Engineer: This site on a bacterial redoxin domain-containing protein mixes acidic side chains, exposed backbone and nonpolar patches. An antibody Fv has to cover the greasy parts while replacing the water it strips from the polar ones.

The target sequence is: MTSSWKRSAATLAVFVITLAGCASQAQKGLEKPPSSKPASTRNAAPNFTLKDVDGKPVSLADYKGKVVLLNFWATWCGPCKIEIPWFIEFQKTYKDKGFTVIGVALDDEGWEAVKPYISDKQVNYPVVTGTTAVEQLYGGIDALPTTFIIDKEGRIANTHVGLVSRKEYESDINELLQ

The starting Fv is: VH: QVQLQQSGADLVRPGASVKLSCTASGFFIAFFRLHWVKQRPEQGLEWIGRITAEAGRTKYAPKFQDKATLTADTSSNTAYLQLSSLTSEDTAVYYCGRFSSYDSWGQGTTLTVSS VL: DIVMTQSQKLMSTSVGDRVSITCKASQIVDIIVAWYQQKPGQSPKPLIYLASKRHTGVPDRFTGSGSGTDFTLTINNVQSDDLADYFCLQNYVLPYTFGAGTKLELK

Modelled complex:
Amino acid sequence: MTSSWKRSAATLAVFVITLAGCASQAQKGLEKPPSSKPASTRNAAPNFTLKDVDGKPVSLADYKGKVVLLNFWATWCGPCKIEIPWFIEFQKTYKDKGFTVIGVALDDEGWEAVKPYISDKQVNYPVVTGTTAVEQLYGGIDALPTTFIIDKEGRIANTHVGLVSRKEYESDINELLQ
Amino acid sequence: QVQLQQSGADLVRPGASVKLSCTASGFFIAFFRLHWVKQRPEQGLEWIGRITAEAGRTKYAPKFQDKATLTADTSSNTAYLQLSSLTSEDTAVYYCGRFSSYDSWGQGTTLTVSS
Amino acid sequence: DIVMTQSQKLMSTSVGDRVSITCKASQIVDIIVAWYQQKPGQSPKPLIYLASKRHTGVPDRFTGSGSGTDFTLTINNVQSDDLADYFCLQNYVLPYTFGAGTKLELK
Repeated sequence: MTSSWKRSAATLAVFVITLAGCASQAQKGLEKPPSSKPASTRNAAPNFTLKDVDGKPVSLADYKGKVVLLNFWATWCGPCKIEIPWFIEFQKTYKDKGFTVIGVALDDEGWEAVKPYISDKQVNYPVVTGTTAVEQLYGGIDALPTTFIIDKEGRIANTHVGLVSRKEYESDINELLQ
Repeated sequence: QVQLQQSGADLVRPGASVKLSCTASGFFIAFFRLHWVKQRPEQGLEWIGRITAEAGRTKYAPKFQDKATLTADTSSNTAYLQLSSLTSEDTAVYYCGRFSSYDSWGQGTTLTVSS
Repeated sequence: DIVMTQSQKLMSTSVGDRVSITCKASQIVDIIVAWYQQKPGQSPKPLIYLASKRHTGVPDRFTGSGSGTDFTLTINNVQSDDLADYFCLQNYVLPYTFGAGTKLELK
């Protein structure tokens, strides 16, 4: 098979870029906690109303007054699964201080895939299934995980694409709670 | 520098099948949904479907549900479009790409179905 | 399926002009419309997403506007390099659907 250089070159280029992208974000989180954008430069988070596992409407606008960690994820996304235990602990730690996580699951199977997963992991925060429209309003969620840190006024203070450190999230949350 | 390199032009007979490829550089397809689009001069641009490469999960436009099969190989960073039971209606340029803020397109593959 | 209608199939213009290309959706698509430029023998080049956001490297003379069902791509100070086909896309719901295109040519 005369394609060995082609496979090796393509694999190396792809592997390096993925490692550099993911590793760079995680390393940046460890080296320098990200700071939120100044309030005057923040854009409003696009509103949505989506249904939870019980069919109850969840609207982002109803969470004004709270810091929101809005996480786009899927049950098949490996890096997403690494973050979810941290979000469960954040919900316990910060819920009574004006904070919530909201998970937006992007599984094509909807609740058929999502419901068993969140039950098994004992997810303690609101989870909804996403729509193409909501993904697009947030810039097109084609990379997972993607997480938006939303301030108490409903504005996007920070955006995380890919896996970042737990410490980076805690820095974002604590900054906005004060 | 994001690039999507598509396979070369192909000439096939009616009734055959063909598999077109799209190899990414500058990003890992495992983290992205990849889309396929058909272009004919008189019918314009038509969205065929998308694949979530890590899981092999697909969505198709209804008119392509029985015509197209999308697959991906994350180890080679390559997505594939297979077209079955080819007719002259399948003569077109086929693009792979990403949309929205990540929008980028391959150079296209010309498929000609001729007896 | 949502139909995206570009009523102007062909537009003639001169260098330096301001041109507006319209696109109408058959139902509400919020601001979730993109615009593409395509030259002969080339793949579509992304210009605008979310009705009005320019992609990196797109000149400021390209502006997008609209919401709901009515969308406009405006080209200010048309250059000879801007002579191409222009397509709108709704990516609000699946299946994604494109307008039939508007060809911009020099008169």

Analyst: Every structure and binding effect here is a prediction, and none of these binders has been made or tested. Numbering is sequential along each chain, not an antibody scheme. Binder residues carry VH or VL, and all others belong to the target.

Engineer: What does VH R57->S do in CDR-H2?

Analyst: The modelled interaction gets stronger, and this variant becomes the parent. The arginine lies against W76 and forms a salt bridge with E109. Serine gives up both, settling against D108 and hydrogen bonding to it. A short hydroxyl seems to suit this acidic loop better than a long, flexible cation.

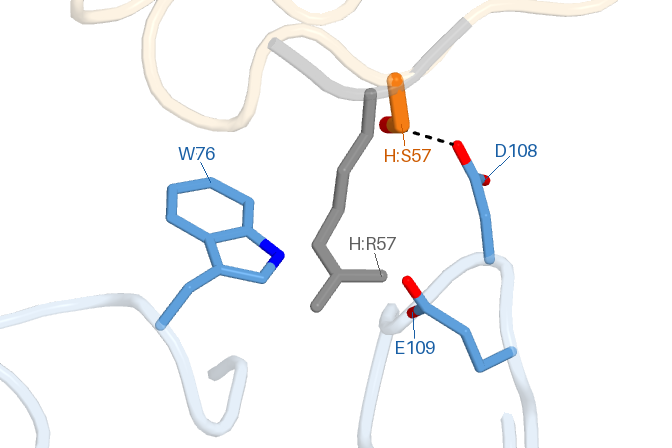
VH R57->S near target W76, D108 and E109, with the old side chain gray, the new one orange and target residues blue. Here and below, any dashes link polar atoms that lie close in one sampled model; the text counts only contacts that most of the models share.

Engineer: How about VH F31->Y + VL N91->L?

Analyst: Together they weaken the modelled interaction. VH F31, in CDR-H1, has a backbone hydrogen bond with A143, whereas tyrosine only grazes D142, A143 and L144. In CDR-L3, leucine still touches Q136 but cannot hydrogen bond to it as asparagine does. Either loss could matter.

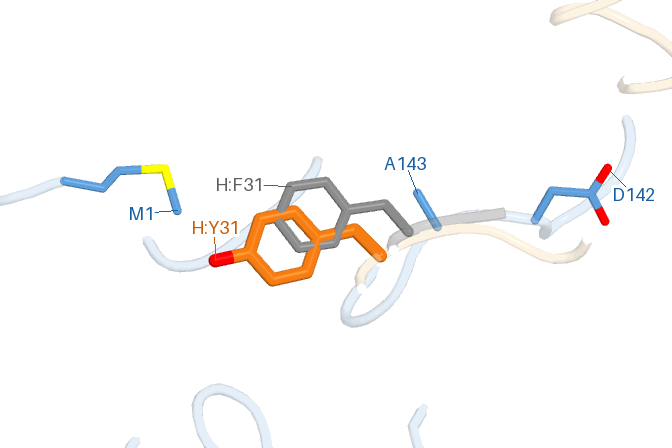
VH F31->Y with target M1, D142 and A143.

Engineer: And VL N91->L alone?

Analyst: The modelled interaction is again weaker. Q136 loses its hydrogen bonds to both VL N91 and VL Y96, which may leave its amide short of partners in this parent. Since leucine is costly by itself, the preceding pair says little about the tyrosine.

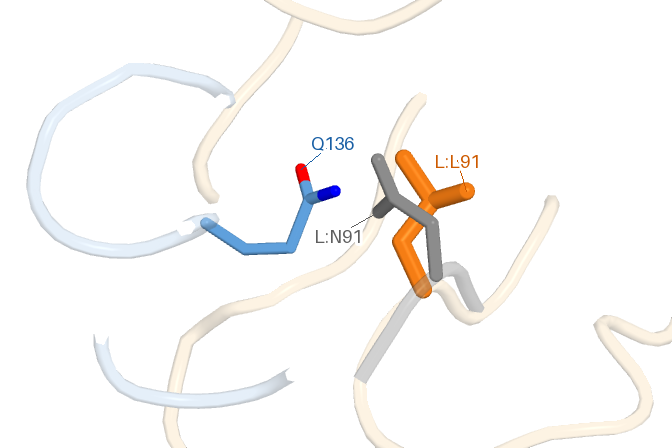
VL N91->L at target Q136, with the old binder overlaid on the new pose.

Engineer: What comes of VH R33->K + VH E54->K?

Analyst: This pair strengthens the modelled interaction and is carried forward. VH 33 keeps its salt bridge with E135, and VH 54 still rests on W76. The pose moves, however: VH F99 gains a backbone hydrogen bond to Q136, and VH S100 switches its hydrogen bond from Q136 to D142. Trading a glutamate for lysine may also suit the acidic surface, but neither mutation can be credited separately.

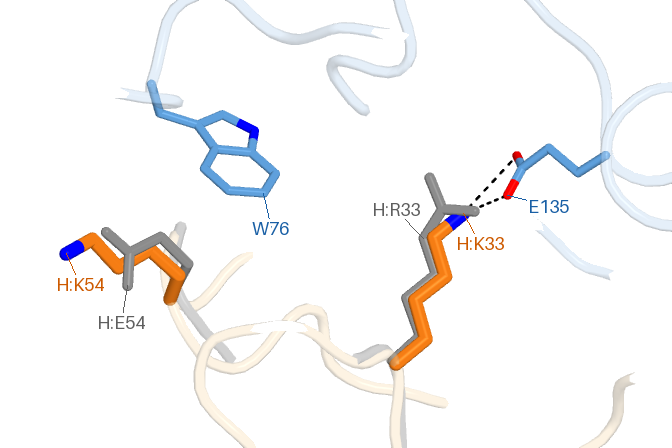
VH R33->K + VH E54->K with target W76 and E135, the old binder overlaid on the new pose.

Engineer: Back at VH 57, what about VH S57->N?

Analyst: It makes the modelled interaction weaker. Asparagine hydrogen bonds to E109 instead of D108, and the Fv shifts. VH S100 returns to Q136, and the bonds from VH F99 to Q136 and VH S100 to D142 disappear. Both arginine and asparagine reach for E109 and fare worse than serine, suggesting that D108 is the better partner.

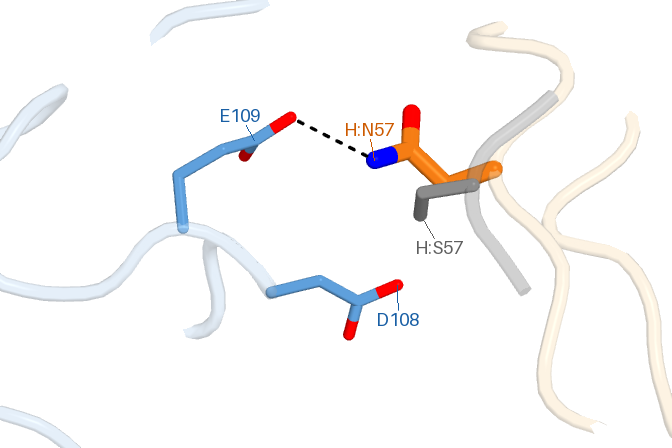
VH S57->N with target D108 and E109.

Engineer: What happens with VH S101->K in CDR-H3?

Analyst: The modelled interaction is about the same, so the parent stays. The pose shifts and one hydrogen bond to G139 goes, but the one joining the two backbones survives. That contact needs no particular side chain, which probably explains the tolerance.

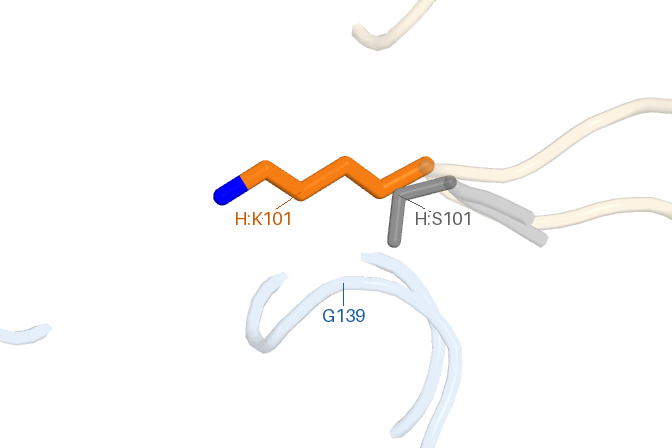
VH S101->K beside target G139.

Engineer: And VH D103->E in the same loop?

Analyst: There is no clear change in the modelled interaction. Neither acid makes a lasting contact with the target. The pose moves and VL Y96 loses its hydrogen bond to Q136, at no evident cost.

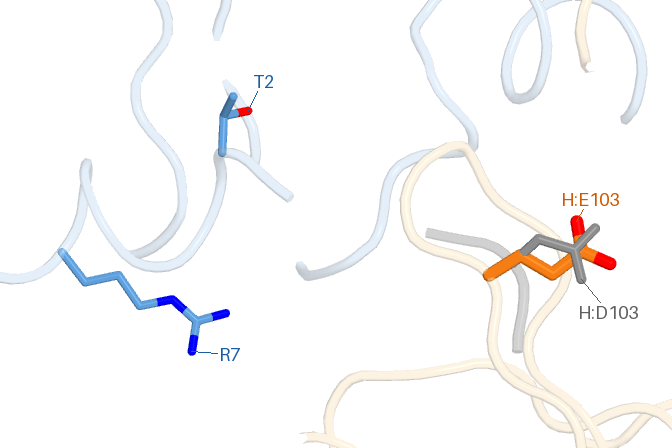
VH D103->E with target T2 and R7.

Engineer: What does VH F32->L do in CDR-H1?

Analyst: It gives a stronger modelled interaction and becomes the new parent. Leucine lies against D142 just as phenylalanine does, but the pose adjusts and neighbouring VH F31 gains contact with W76. The benefit may be indirect, with the smaller side chain letting the loop bring one aromatic ring against another.

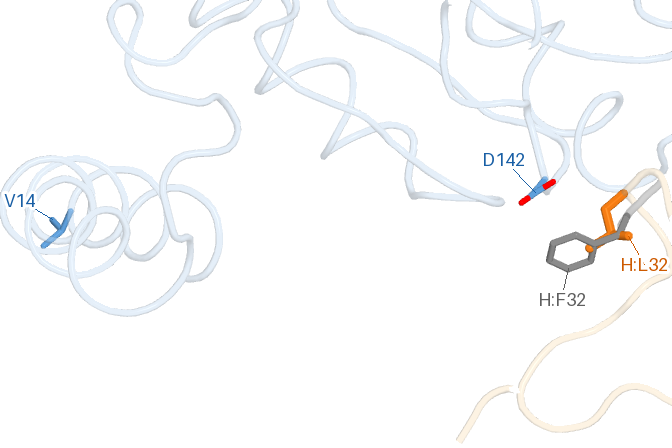
VH F32->L with target V14 and D142.

Engineer: How does VL N91->L behave on this parent?

Analyst: This time the modelled interaction holds roughly level, and the mutation is not kept. Leucine again touches Q136 while the hydrogen bonds from VL 91 and VL Y96 vanish, as does the backbone bond between VL Y92 and A133. The contacts don't explain the tolerance, though the altered VH may now carry more of the interface.

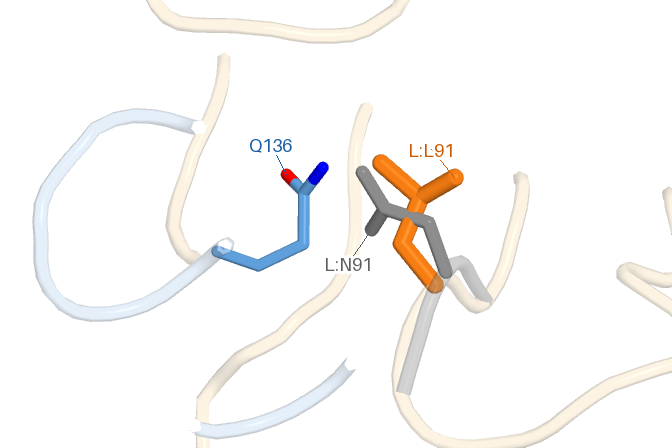
VL N91->L against target Q136, with the old binder overlaid on the new pose.

Engineer: What about VH K59->R in CDR-H2?

Analyst: The modelled interaction hardly changes. Both side chains lie against D108, and arginine adds a hydrogen bond to its backbone as the pose shifts. The extra bond brings no clear gain, so lysine stays.

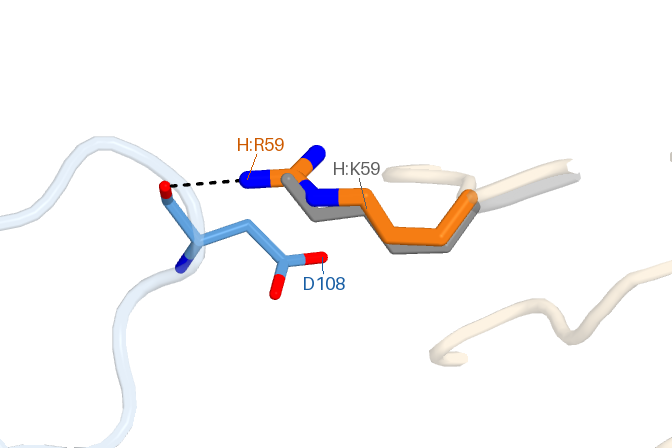
VH K59->R next to target D108.

Engineer: And VH S100->V in CDR-H3?

Analyst: Valine weakens the modelled interaction. Serine sits against G140 and hydrogen bonds to D142, while valine touches both but has no donor for the carboxylate. The pose also moves, and VH F31 leaves A143. Covering an acid without replacing its bond is a likely cost.

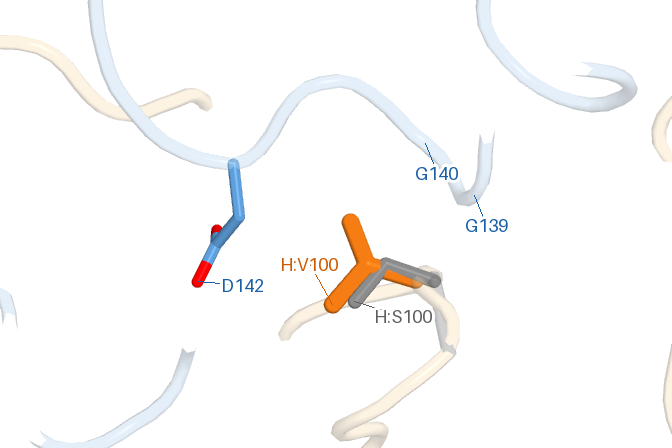
VH S100->V with target G139, G140 and D142, the old binder overlaid on the new pose.

Engineer: What follows from VH S100->I + VH S101->R?

Analyst: The modelled interaction becomes much weaker. Isoleucine loses the serine's hold on G140 and D142. Arginine still hydrogen bonds to G139, but the backbone-to-backbone bond is gone. VH F99 also lets go of Q136, and VH F31 of A143. The larger pair probably unseats CDR-H3, though their shares cannot be separated.

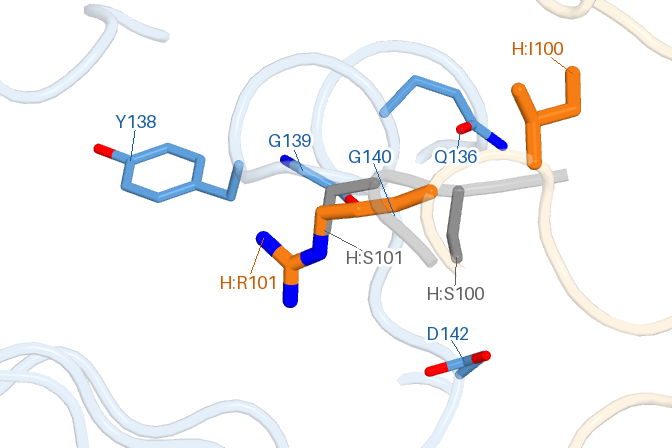
VH S100->I + VH S101->R with target Q136, Y138, G139, G140 and D142.

Engineer: How does VL D30->R + VL Y92->F fare?

Analyst: It leaves the modelled interaction much as it is. VL 30, in CDR-L1, only brushes L137, and as arginine N47 too. Phenylalanine at VL 92 preserves the packing and backbone bond with A133, neither of which appears to need the hydroxyl. The VL Y96 bond to Q136 drops out, and the parent stands.

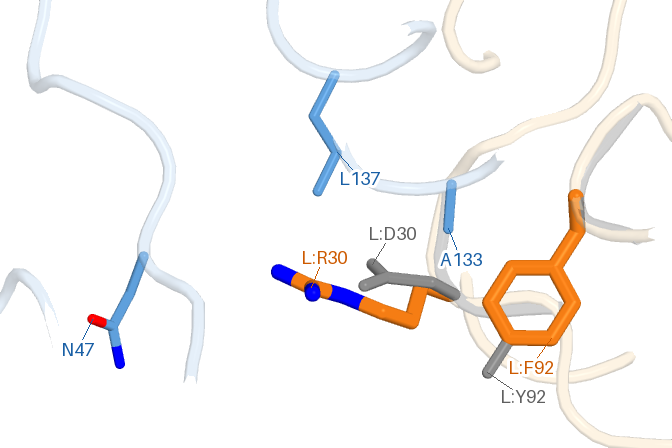
VL D30->R + VL Y92->F with target N47, A133 and L137, the old binder overlaid on the new pose.

Engineer: What about changing that CDR-L3 tyrosine directly, with VL Y96->N?

Analyst: The modelled interaction is essentially unchanged. Tyrosine touches T132 and hydrogen bonds to Q136, while the shorter asparagine holds neither. Those contacts look dispensable in this parent, but removing them gains nothing.

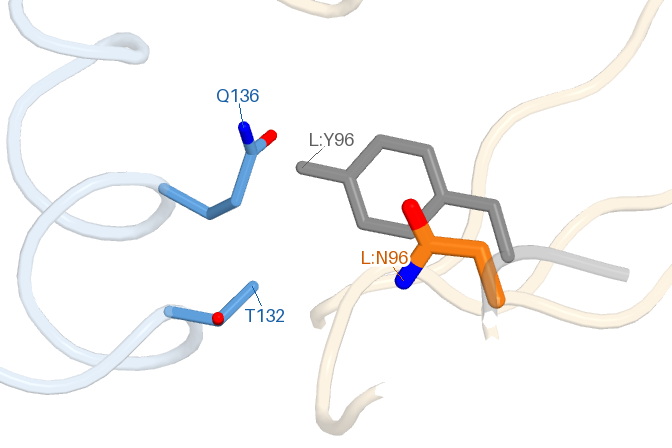
VL Y96->N with target T132 and Q136.

Engineer: And VL I32->V + VL N91->V?

Analyst: Again the modelled interaction is about level, and neither is kept. In CDR-L1, valine at VL 32 retains Q136 and L137 but no longer reaches A133. Valine at VL 91 touches Q136 without a hydrogen bond, and the VL Y96 bond goes too. This helix face seems to accept small aliphatic side chains.

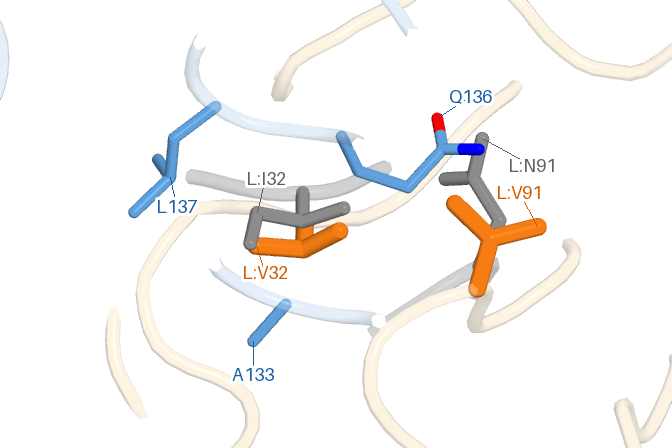
VL I32->V + VL N91->V with target A133, Q136 and L137.

Engineer: What does VL I32->F do?

Analyst: The modelled interaction weakens sharply. Phenylalanine touches the same A133, Q136 and L137 as isoleucine, but VL I31 loses L137 and VL Y92 loses its backbone bond with A133. The ring may be too bulky, pushing its neighbours off the helix.

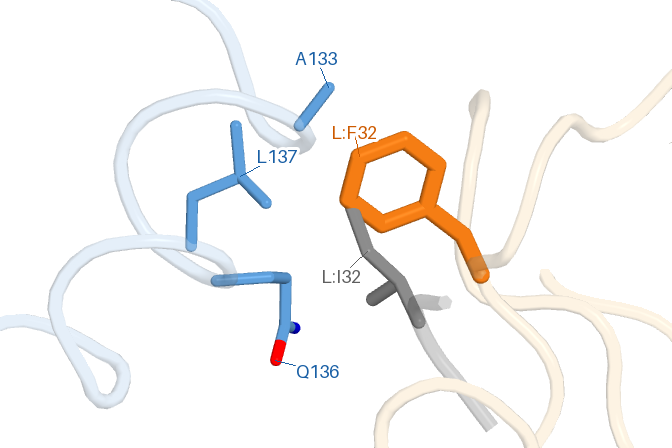
VL I32->F with target A133, Q136 and L137.

Engineer: And VH F99->P in CDR-H3?

Analyst: A weaker modelled interaction results. The backbone of VH F99 hydrogen bonds to Q136, whereas proline makes no stable contact, and the backbone bond between VH S101 and G139 also breaks. Proline lacks an amide hydrogen and restricts the chain, so it plausibly distorts the loop.

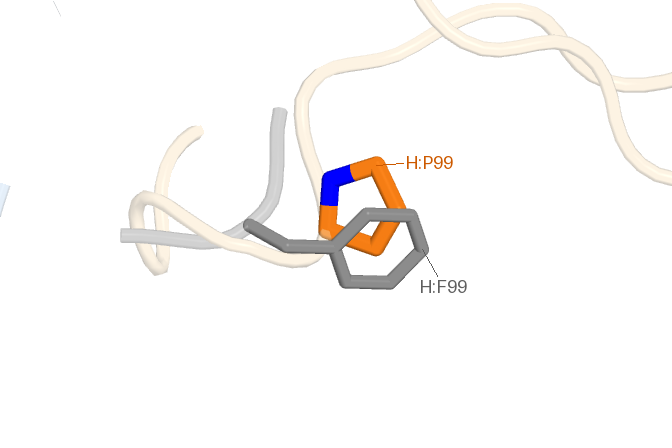
Close-up of VH F99->P, with no target residue near enough to be drawn.

Engineer: Which design comes out best overall?

Analyst: The one carrying VH F32->L + VH R33->K + VH E54->K + VH R57->S. Its modelled interaction is far stronger than that of the starting Fv, and the interface is predicted with confidence.

Its sequence is: VH: QVQLQQSGADLVRPGASVKLSCTASGFFIAFLKLHWVKQRPEQGLEWIGRITAKAGSTKYAPKFQDKATLTADTSSNTAYLQLSSLTSEDTAVYYCGRFSSYDSWGQGTTLTVSS VL: DIVMTQSQKLMSTSVGDRVSITCKASQIVDIIVAWYQQKPGQSPKPLIYLASKRHTGVPDRFTGSGSGTDFTLTINNVQSDDLADYFCLQNYVLPYTFGAGTKLELK

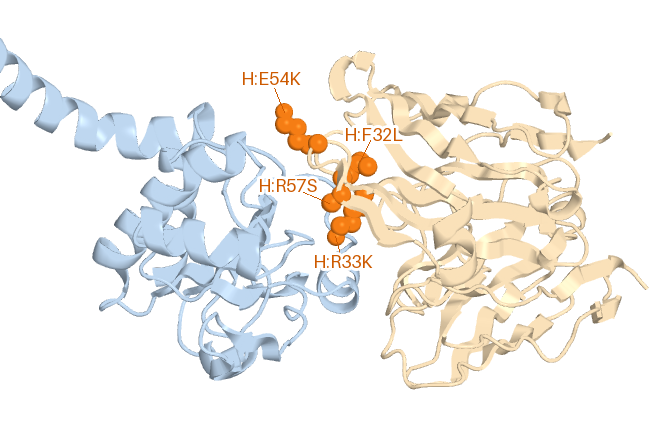
The final complex, with the target pale blue, the binder pale orange and side chains that differ from the start as orange spheres.

Engineer: So what does this target want from a binder?

Analyst: The predictions favor small hydroxyl side chains at two of its acids, VH S57 at D108 and VH S100 at D142. Cations accompany them, with salt bridges from VH R50 to D108, VH R98 to D142 and VH K33 to E135. The lysines at VH 33 and VH 54 are supported only as a pair. Leucine is preferred to phenylalanine at VH 32, beside VH F31, which covers W76, C77, P79, A143 and L144.

They also favor a CDR-H3 backbone that can bond to Q136 and G139, and a compact aliphatic residue at VL 32 against A133, Q136 and L137. The hydrogen bonds from VL N91 and VL Y96 look less essential in the final design, although replacing VL N91 with leucine is costly on an earlier parent. The choices to avoid are arginine or asparagine at VH 57, a nonpolar branched side chain at VH 100, proline at VH 99 and phenylalanine at VL 32.